The target is a glutaredoxin family protein from a Candidatus Saccharibacteria bacterium.

Target sequence: MTTLYSSPDCAYCHMVREYLKKKKVHFKEYDISDNPKAFNWVKENAPVIATPVVDIDGKIIVGFDRQKIDAALAR

Starting nanobody, numbered sequentially along the chain: QVQLVETGGGLVQTGGSLRLSCKASGRLLNVIVMGWFRQAPGKERDFVAKIIVGRGTTTYADSVKGRFTISRDNASNMVYLLMNNLKPEDTAVYYCAAFQLIKETPNGQQFTYYWGQGTQVTVSS

Predicted starting complex, target first:
């Protein structure tokens, strides 16, 4: 399961979204500015309250980091 | 720091209206979203409405669309929630919230959230 945590007007969130689409990854997306559960998840599981955050099968990636995304998608 | 103070709560009959106000003060630079959330007894805090500062784009929870209106006055840093056609299920503590960009990073953004103390809205049958 891959989840993208995003915010309004976030260019890097858009870049992550497009990268995951290019990789044909199915994912859910939550905007932390209007989803209290998603906001609390990021607060508790990421080192800072940030976007984008990508959770790929429990591997948490903060920011648009192609190398870390590729590593998490590969096994 | 951002301070938020809500006013305008109270007791109202079903079908009635209230307008909630939120005064934002402190260091307001880079507050990018303001919004309203609510928490009914024994329930989790739920999203009600938000407004993107600057553009003025609004988003509403489905349960309040067409009945509630969020607005913002840039000059006074006031955010309002006009609540029409109130129902008993709207009974909750309503919280004003501010979502502030703290820092741009090379590959993302970091934020903080501020909450007000809440104001009680009670809708009687």
């Amino acid at each position: 399961m891959t989840t993208l945590y995003s915010s309004p007007d976030c260019a890097y969130c858009h870049m992550v979204r497009e990268y995951l689409k290019k990789k044909k990854v199915h994912f859910k997306e939550y905007d932390i500015s209007d989803n209290p559960k998603a906001f609390n998840w990021v607060k508790e599981n990421a080192p800072v309250i940030a976007t984008p955050v990508v959770d790929i099968d429990g591997k948490i990636i903060v920011g648009f980091d192609r190398q870390k995304i590729d590593a998490a998608l590969a096994r | 720091q951002v301070q938020l103070v809500e006013t305008g709560g109270g007791l109202v009959q079903t079908g009635g209206s209230l307008r909630l106000s939120c005064k934002a003060s402190g260091r307001l630079l880079n507050v990018i979203v303001m919004g309203w959330f609510r928490q009914a007894p024994g329930k989790e805090r739920d999203f009600v409405a938000k407004i993107i500062v600057g553009r003025g784009t609004t988003t509403y929870a489905d349960s309040v669309k067409g009945r509630f209106t969020i607005s913002r006055d840039n000059a006074s840093n006031m955010v309002y929630l006009l609540m029409n056609n109130l129902k008993p299920e709207d009974t909750a503590v309503y919280y004003c919230a501010a979502f502030q960009l703290i820092k741009e990073t090379p590959n993302g953004q970091q934020f903080t959230y501020y909450w007000g103390q809440g104001t009680q809205v009670t809708v009687s049958s």

All structures and binding outcomes here were predicted computationally, and none was measured in an experiment.

The first trial swapped Asn107 to Ser and Gln109 to Asn in the binder's CDR3. This variant was predicted to bind less avidly than the baseline, the best design so far and here the starting one. Asn107 had rested against target Gly63 and Phe64, hydrogen bonding to the Phe64 backbone through both its own backbone and its side chain. The shorter serine only grazed that loop. Asn109 kept the backbone bond to target Thr51, so position 107 was the likelier cause.

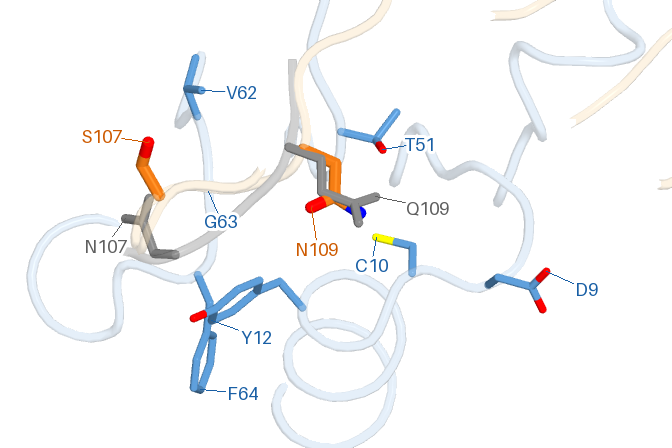
Asn107 to Ser and Gln109 to Asn near target Thr51, Gly63 and Phe64, with old side chains gray, new ones orange and target residues blue. Each close-up shows one of several predicted models, with close polar atoms joined by dashes; a bond that most other predictions lack is treated as absent in the text.

Following Asn107 to Asp alone, the binder was expected to hold the target less tightly. Aspartate kept the backbone bond to target Phe64 and the contact with Gly63, but lost the side-chain bond and the packing against Phe64. It matches asparagine in size, but its charged carboxylate cannot donate a hydrogen bond and may have suited this spot poorly.

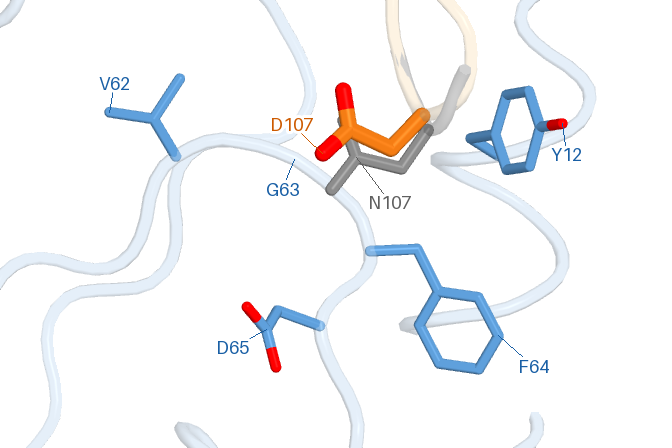
Asn107 to Asp beside target Gly63, Phe64 and Asp65.

For Asn107 to Gln with Gln109 to Asp, computed binding was lower. The backbone bond from position 107 shifted from target Phe64 to Gly63, and binder Pro106 lost its backbone bond to target Tyr12. Asp109 still paired with target Thr51. The tip of CDR3 seemed to have slipped, though either swap could have contributed.

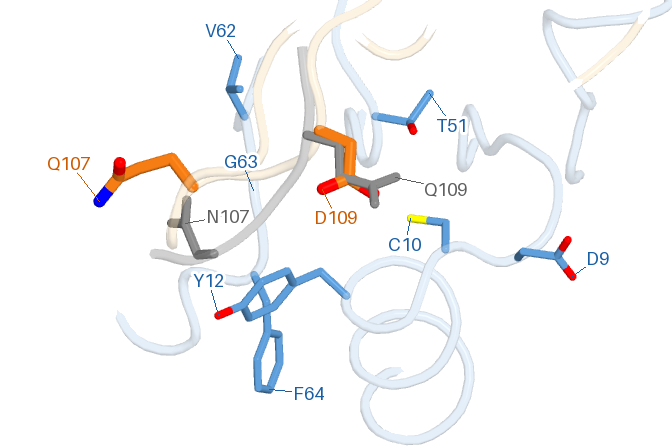
Asn107 to Gln and Gln109 to Asp near target Tyr12, Thr51, Gly63 and Phe64.

The predicted consequence of Lys50 to Arg in CDR2, with Phe111 to Tyr in CDR3, was preserved binding. Arginine reproduced the lysine's salt bridges to target Asp31 and Asp34 and its hydrogen bond to Ser33, as suits another long, positive side chain. Tyrosine added hydrogen bonds to target Ser7 and Thr51 but gave up contact with Ala50. The pair brought no net gain and was not kept.

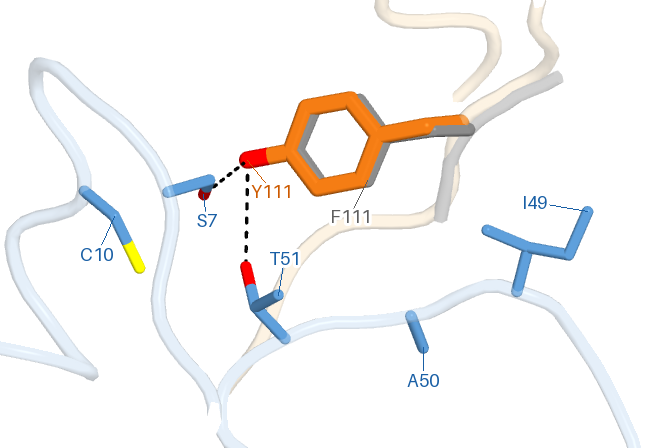
Phe111 to Tyr among target Ser7, Ile49, Ala50 and Thr51.

With Thr59 to Gly in CDR2, modelled binding held steady. The threonine had only brushed target Asp34, and glycine made no lasting contact, so there was probably little to lose. The baseline stayed as it was.

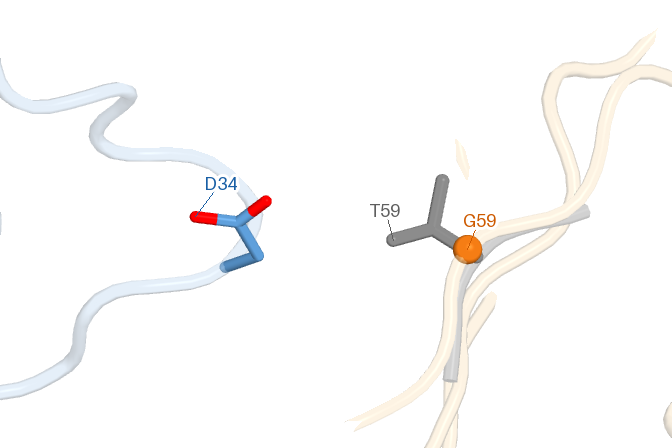
Thr59 to Gly near target Asp34.

Carrying Lys50 to Asn and Gln110 to Asn, the nanobody was predicted to be a weaker binder. Short, neutral Asn50 lost the salt bridges to target Asp31 and Asp34 and the hydrogen bond to Ser33. In CDR3, Asn110 fell away from target Val48, and CDR1's Val33 also lost contact with target Pro8. Removing a positive charge from an acidic patch was the most plausible cause, but it was not tested alone.

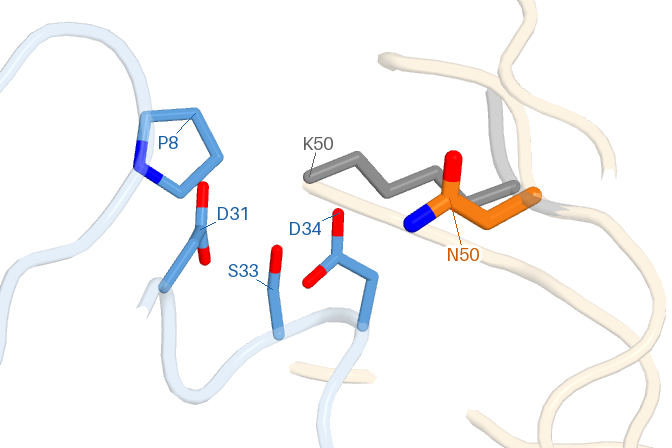
Lys50 to Asn facing target Asp31, Ser33 and Asp34.

The variant with Asn107 to Phe and Gln109 to Arg was predicted to bind less avidly than the baseline. Phe107 left target Gly63 and Phe64 for Val48, while Arg109 lost the backbone bond to Thr51. Binder Pro106 also let go of target Tyr12. New contacts formed, including binder Phe99 with target Phe39, but in the shifted pose they apparently did not make up for the lost backbone bonds.

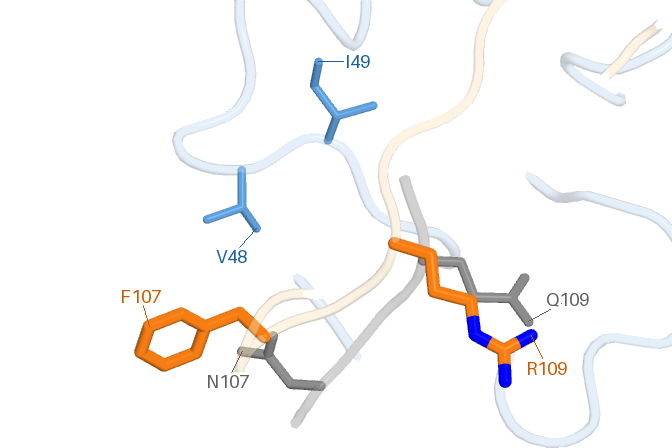
Asn107 to Phe and Gln109 to Arg near target Val48 and Ile49, with the old binder laid onto the new pose.

After Phe111 to Leu, the binder was expected to grip the target more tightly. Leucine kept the backbone bond to target Ile49 and the contact with Thr51, while withdrawing from Ser7 and Ala50. Binder Gln109 now hydrogen bonded to target Ser7 and lay against Cys10. The smaller side chain may have made room for that glutamine, a benefit that would depend on the neighbouring residues. This design became the baseline.

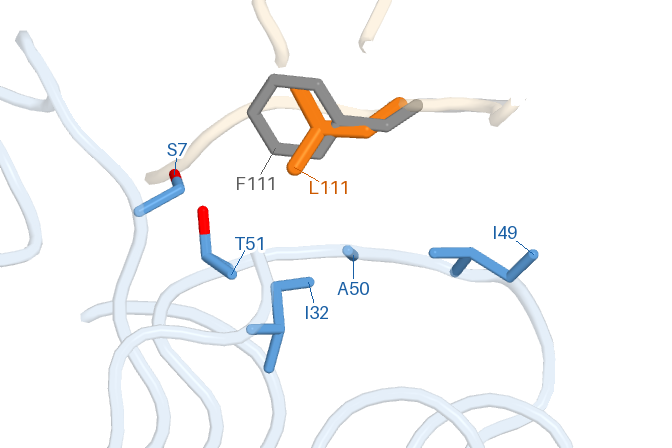
Phe111 to Leu among target Ser7, Ile49, Ala50 and Thr51.

For Gly108 to Tyr with Gln109 to Leu, both in CDR3, computed binding was higher. Where glycine had hardly reached the target, tyrosine spread across its Val48, Ala50, Val62 and Gly63. Leu109 gave up the bond to target Ser7 but nestled against Cys10 and Tyr12, keeping the backbone bond to Thr51. Binder Glu104 and Thr105 also gained hydrogen bonds to target Tyr12. Covering more nonpolar surface probably helped, although the two swaps could not be separated. Both were carried forward.

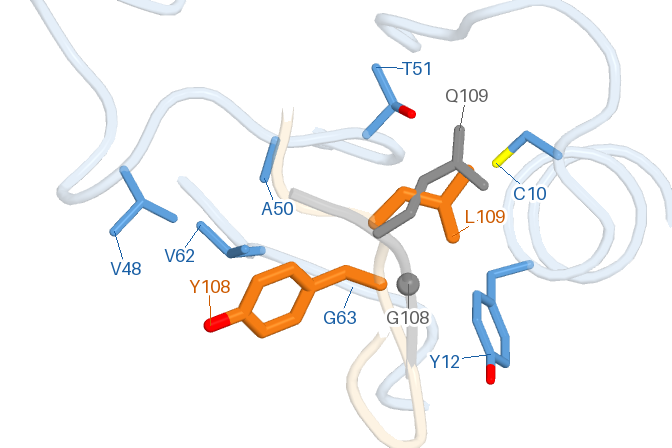
Gly108 to Tyr and Gln109 to Leu against target Cys10, Tyr12, Val48, Ala50 and Val62.

Gln110 to Glu had the predicted consequence of leaving binding about the same. Glutamate lay against target Val48 just as glutamine had, suggesting that this contact needed reach more than a particular end group. Binder Val33 regained a contact with target Ser33, but the swap was not adopted.

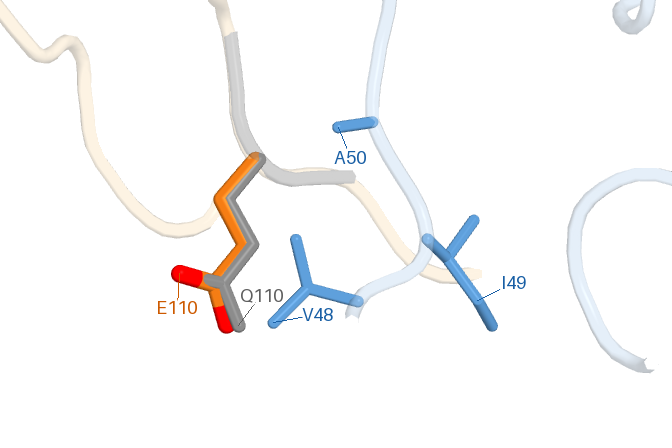
Gln110 to Glu beside target Val48, Ile49 and Ala50.

With Leu111 to Phe and Tyr113 to Met in CDR3, modelled binding improved over the baseline. The restored phenylalanine touched target Ser7 again and kept the Ile49 backbone bond. Methionine stayed against target Phe39 but lost the tyrosine's packing and hydrogen bond at Ser33. These contacts did not readily explain the gain, though with Gln109 gone, any need to leave it room had also gone. Both swaps entered the baseline.

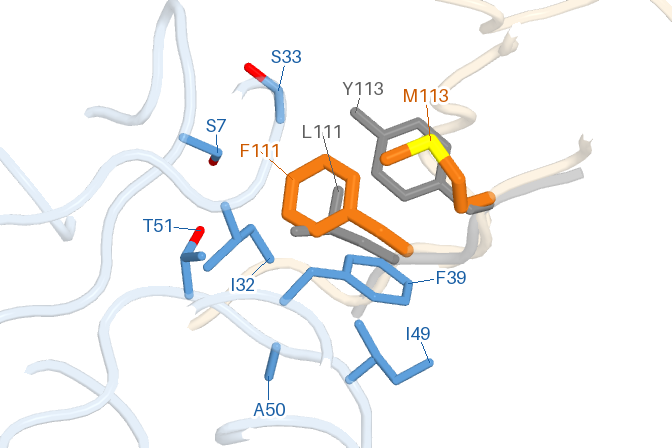
Leu111 to Phe and Tyr113 to Met near target Ser7, Ser33, Phe39 and Thr51.

Carrying Arg55 to Asn in CDR2 and Gln110 to Glu, the nanobody was predicted to bind no differently from the baseline. Asn55 lost the salt bridge to target Asp9, and Glu110 again rested on target Val48. Since Glu110 had been neutral alone, that salt bridge probably contributed little. Neither swap was kept.

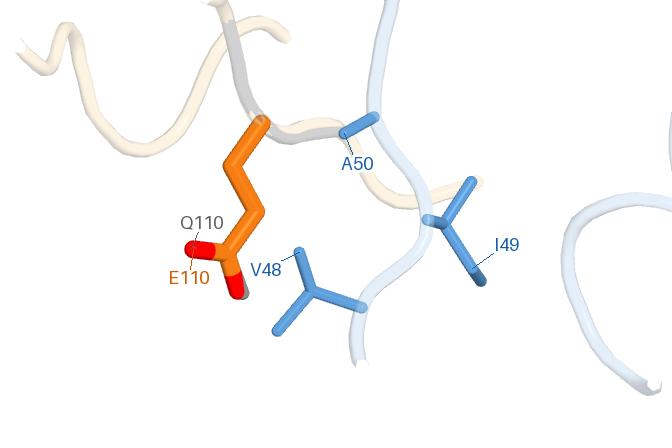
Gln110 to Glu next to target Val48, Ile49 and Ala50.

The variant with Thr105 to Phe and Asn107 to Arg, both in CDR3, was expected to bind about as well as the baseline. Position 105 bonded to target Tyr12 through its backbone, which phenylalanine could do equally well. Arg107 retained the packing against target Gly63 and Phe64 and the backbone bond to Phe64, although binder Tyr108 lost touch with target Val48 and Gly63. Asn107's side-chain bond was already absent from this baseline, so staying seated on that target loop seemed to matter more than having asparagine there. The baseline was unchanged.

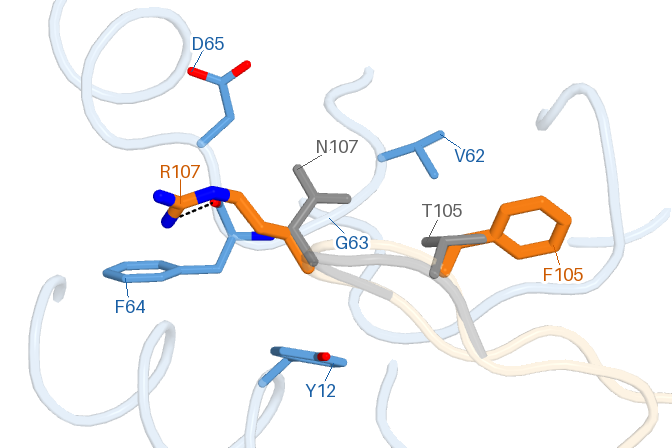
Thr105 to Phe and Asn107 to Arg near target Tyr12, Gly63, Phe64 and Asp65.

Following Lys50 to Asp and Gln110 to Trp, the binder was predicted to attach less tightly. Asp50 lost the salt bridges and placed a negative charge close to target Asp34, whereas Trp110 maintained contact with target Val48. Charge repulsion was the likelier cause, consistent with the earlier results for arginine and asparagine at position 50.

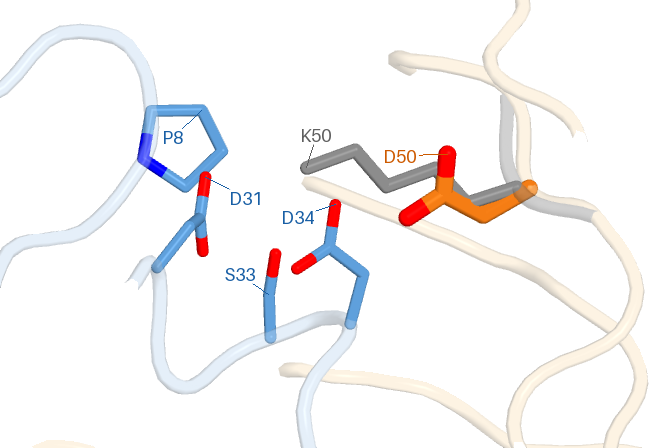
Lys50 to Asp facing target Asp31, Ser33 and Asp34.

For Thr105 to Ser with Phe111 to Leu, computed binding was steady. Serine kept the backbone bond to target Tyr12. Leucine kept its own to target Ile49 and traded contact with Ser7 for Ala50, while binder Met113 reached target Ser33. Leucine's earlier advantage did not recur, fitting the idea that it had depended on Gln109. The result also hinted that Met113 lay behind the gain it had shared with Phe111, though no variant isolated it. The pair was set aside.

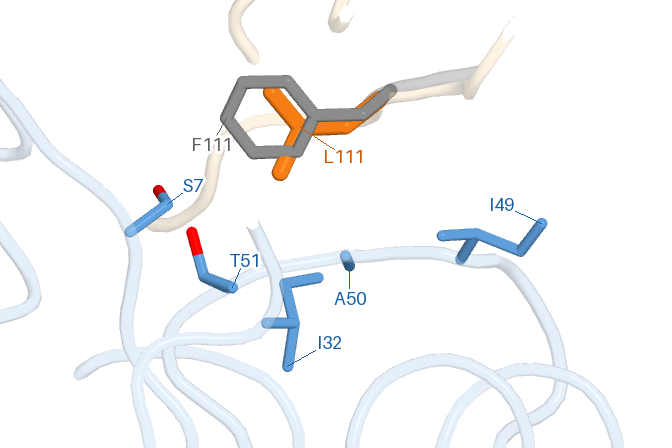
Phe111 to Leu near target Ser7, Ile49, Ala50 and Thr51.

The predicted consequence of Glu104 to Pro with Tyr108 to His was unchanged binding. Proline lost the glutamate's hydrogen bond and packing with target Tyr12. Histidine still covered target Ala50, Val62 and Gly63, though not Val48. A smaller ring apparently sufficed, and the Glu104 contacts seemed dispensable. These swaps were not retained.

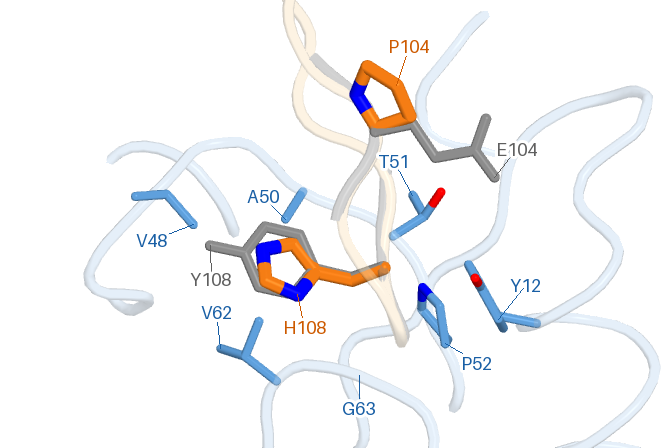
Glu104 to Pro and Tyr108 to His near target Tyr12, Ala50, Val62 and Gly63.

The best design overall came from the eleventh trial. It differed from the start by Gly108 to Tyr, Gln109 to Leu and Tyr113 to Met, with Phe111 restored. It was predicted to bind far better than the starting nanobody, and its interface was modelled with confidence.

Final sequence: QVQLVETGGGLVQTGGSLRLSCKASGRLLNVIVMGWFRQAPGKERDFVAKIIVGRGTTTYADSVKGRFTISRDNASNMVYLLMNNLKPEDTAVYYCAAFQLIKETPNYLQFTMYWGQGTQVTVSS

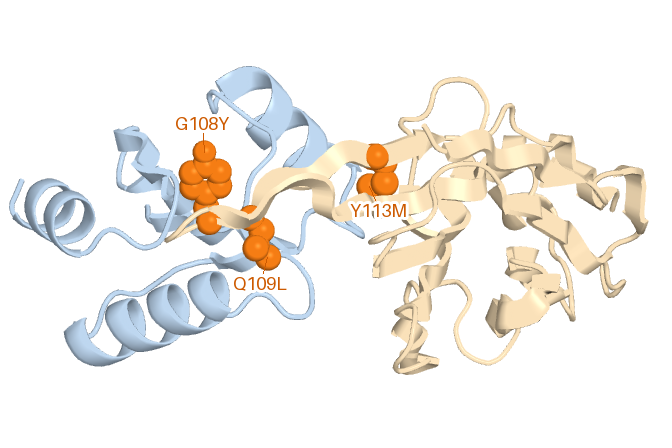
The final complex, with the target pale blue, the binder pale orange and side chains that differ from the start as orange spheres.

The predictions favored a CDR3 fastened by backbone hydrogen bonds, from binder positions 105 and 106 to target Tyr12, 107 to Phe64, 109 to Thr51 and 111 to Ile49. Position 107 needed to stay against target Gly63 and Phe64, as Asn did and, in a later design, Arg. Around these bonds, the predictions favored a ring at binder 108 over target Ala50 and Val62, together with Leu109 against Cys10 and Tyr12. Phe or Leu served at binder 111, and Met at 113 suited target Phe39. In CDR2 they favored Lys or Arg at position 50, facing target Asp31 and Asp34.

The side chains at binder 55, 59, 104 and 105 appeared to matter little, and 110 accepted Gln or Glu. The changes to avoid, on these predictions, were a short neutral or acidic residue at 50, and swaps that loosened 107 from its target loop, as seen in the variants carrying Ser, Asp, Gln or Phe.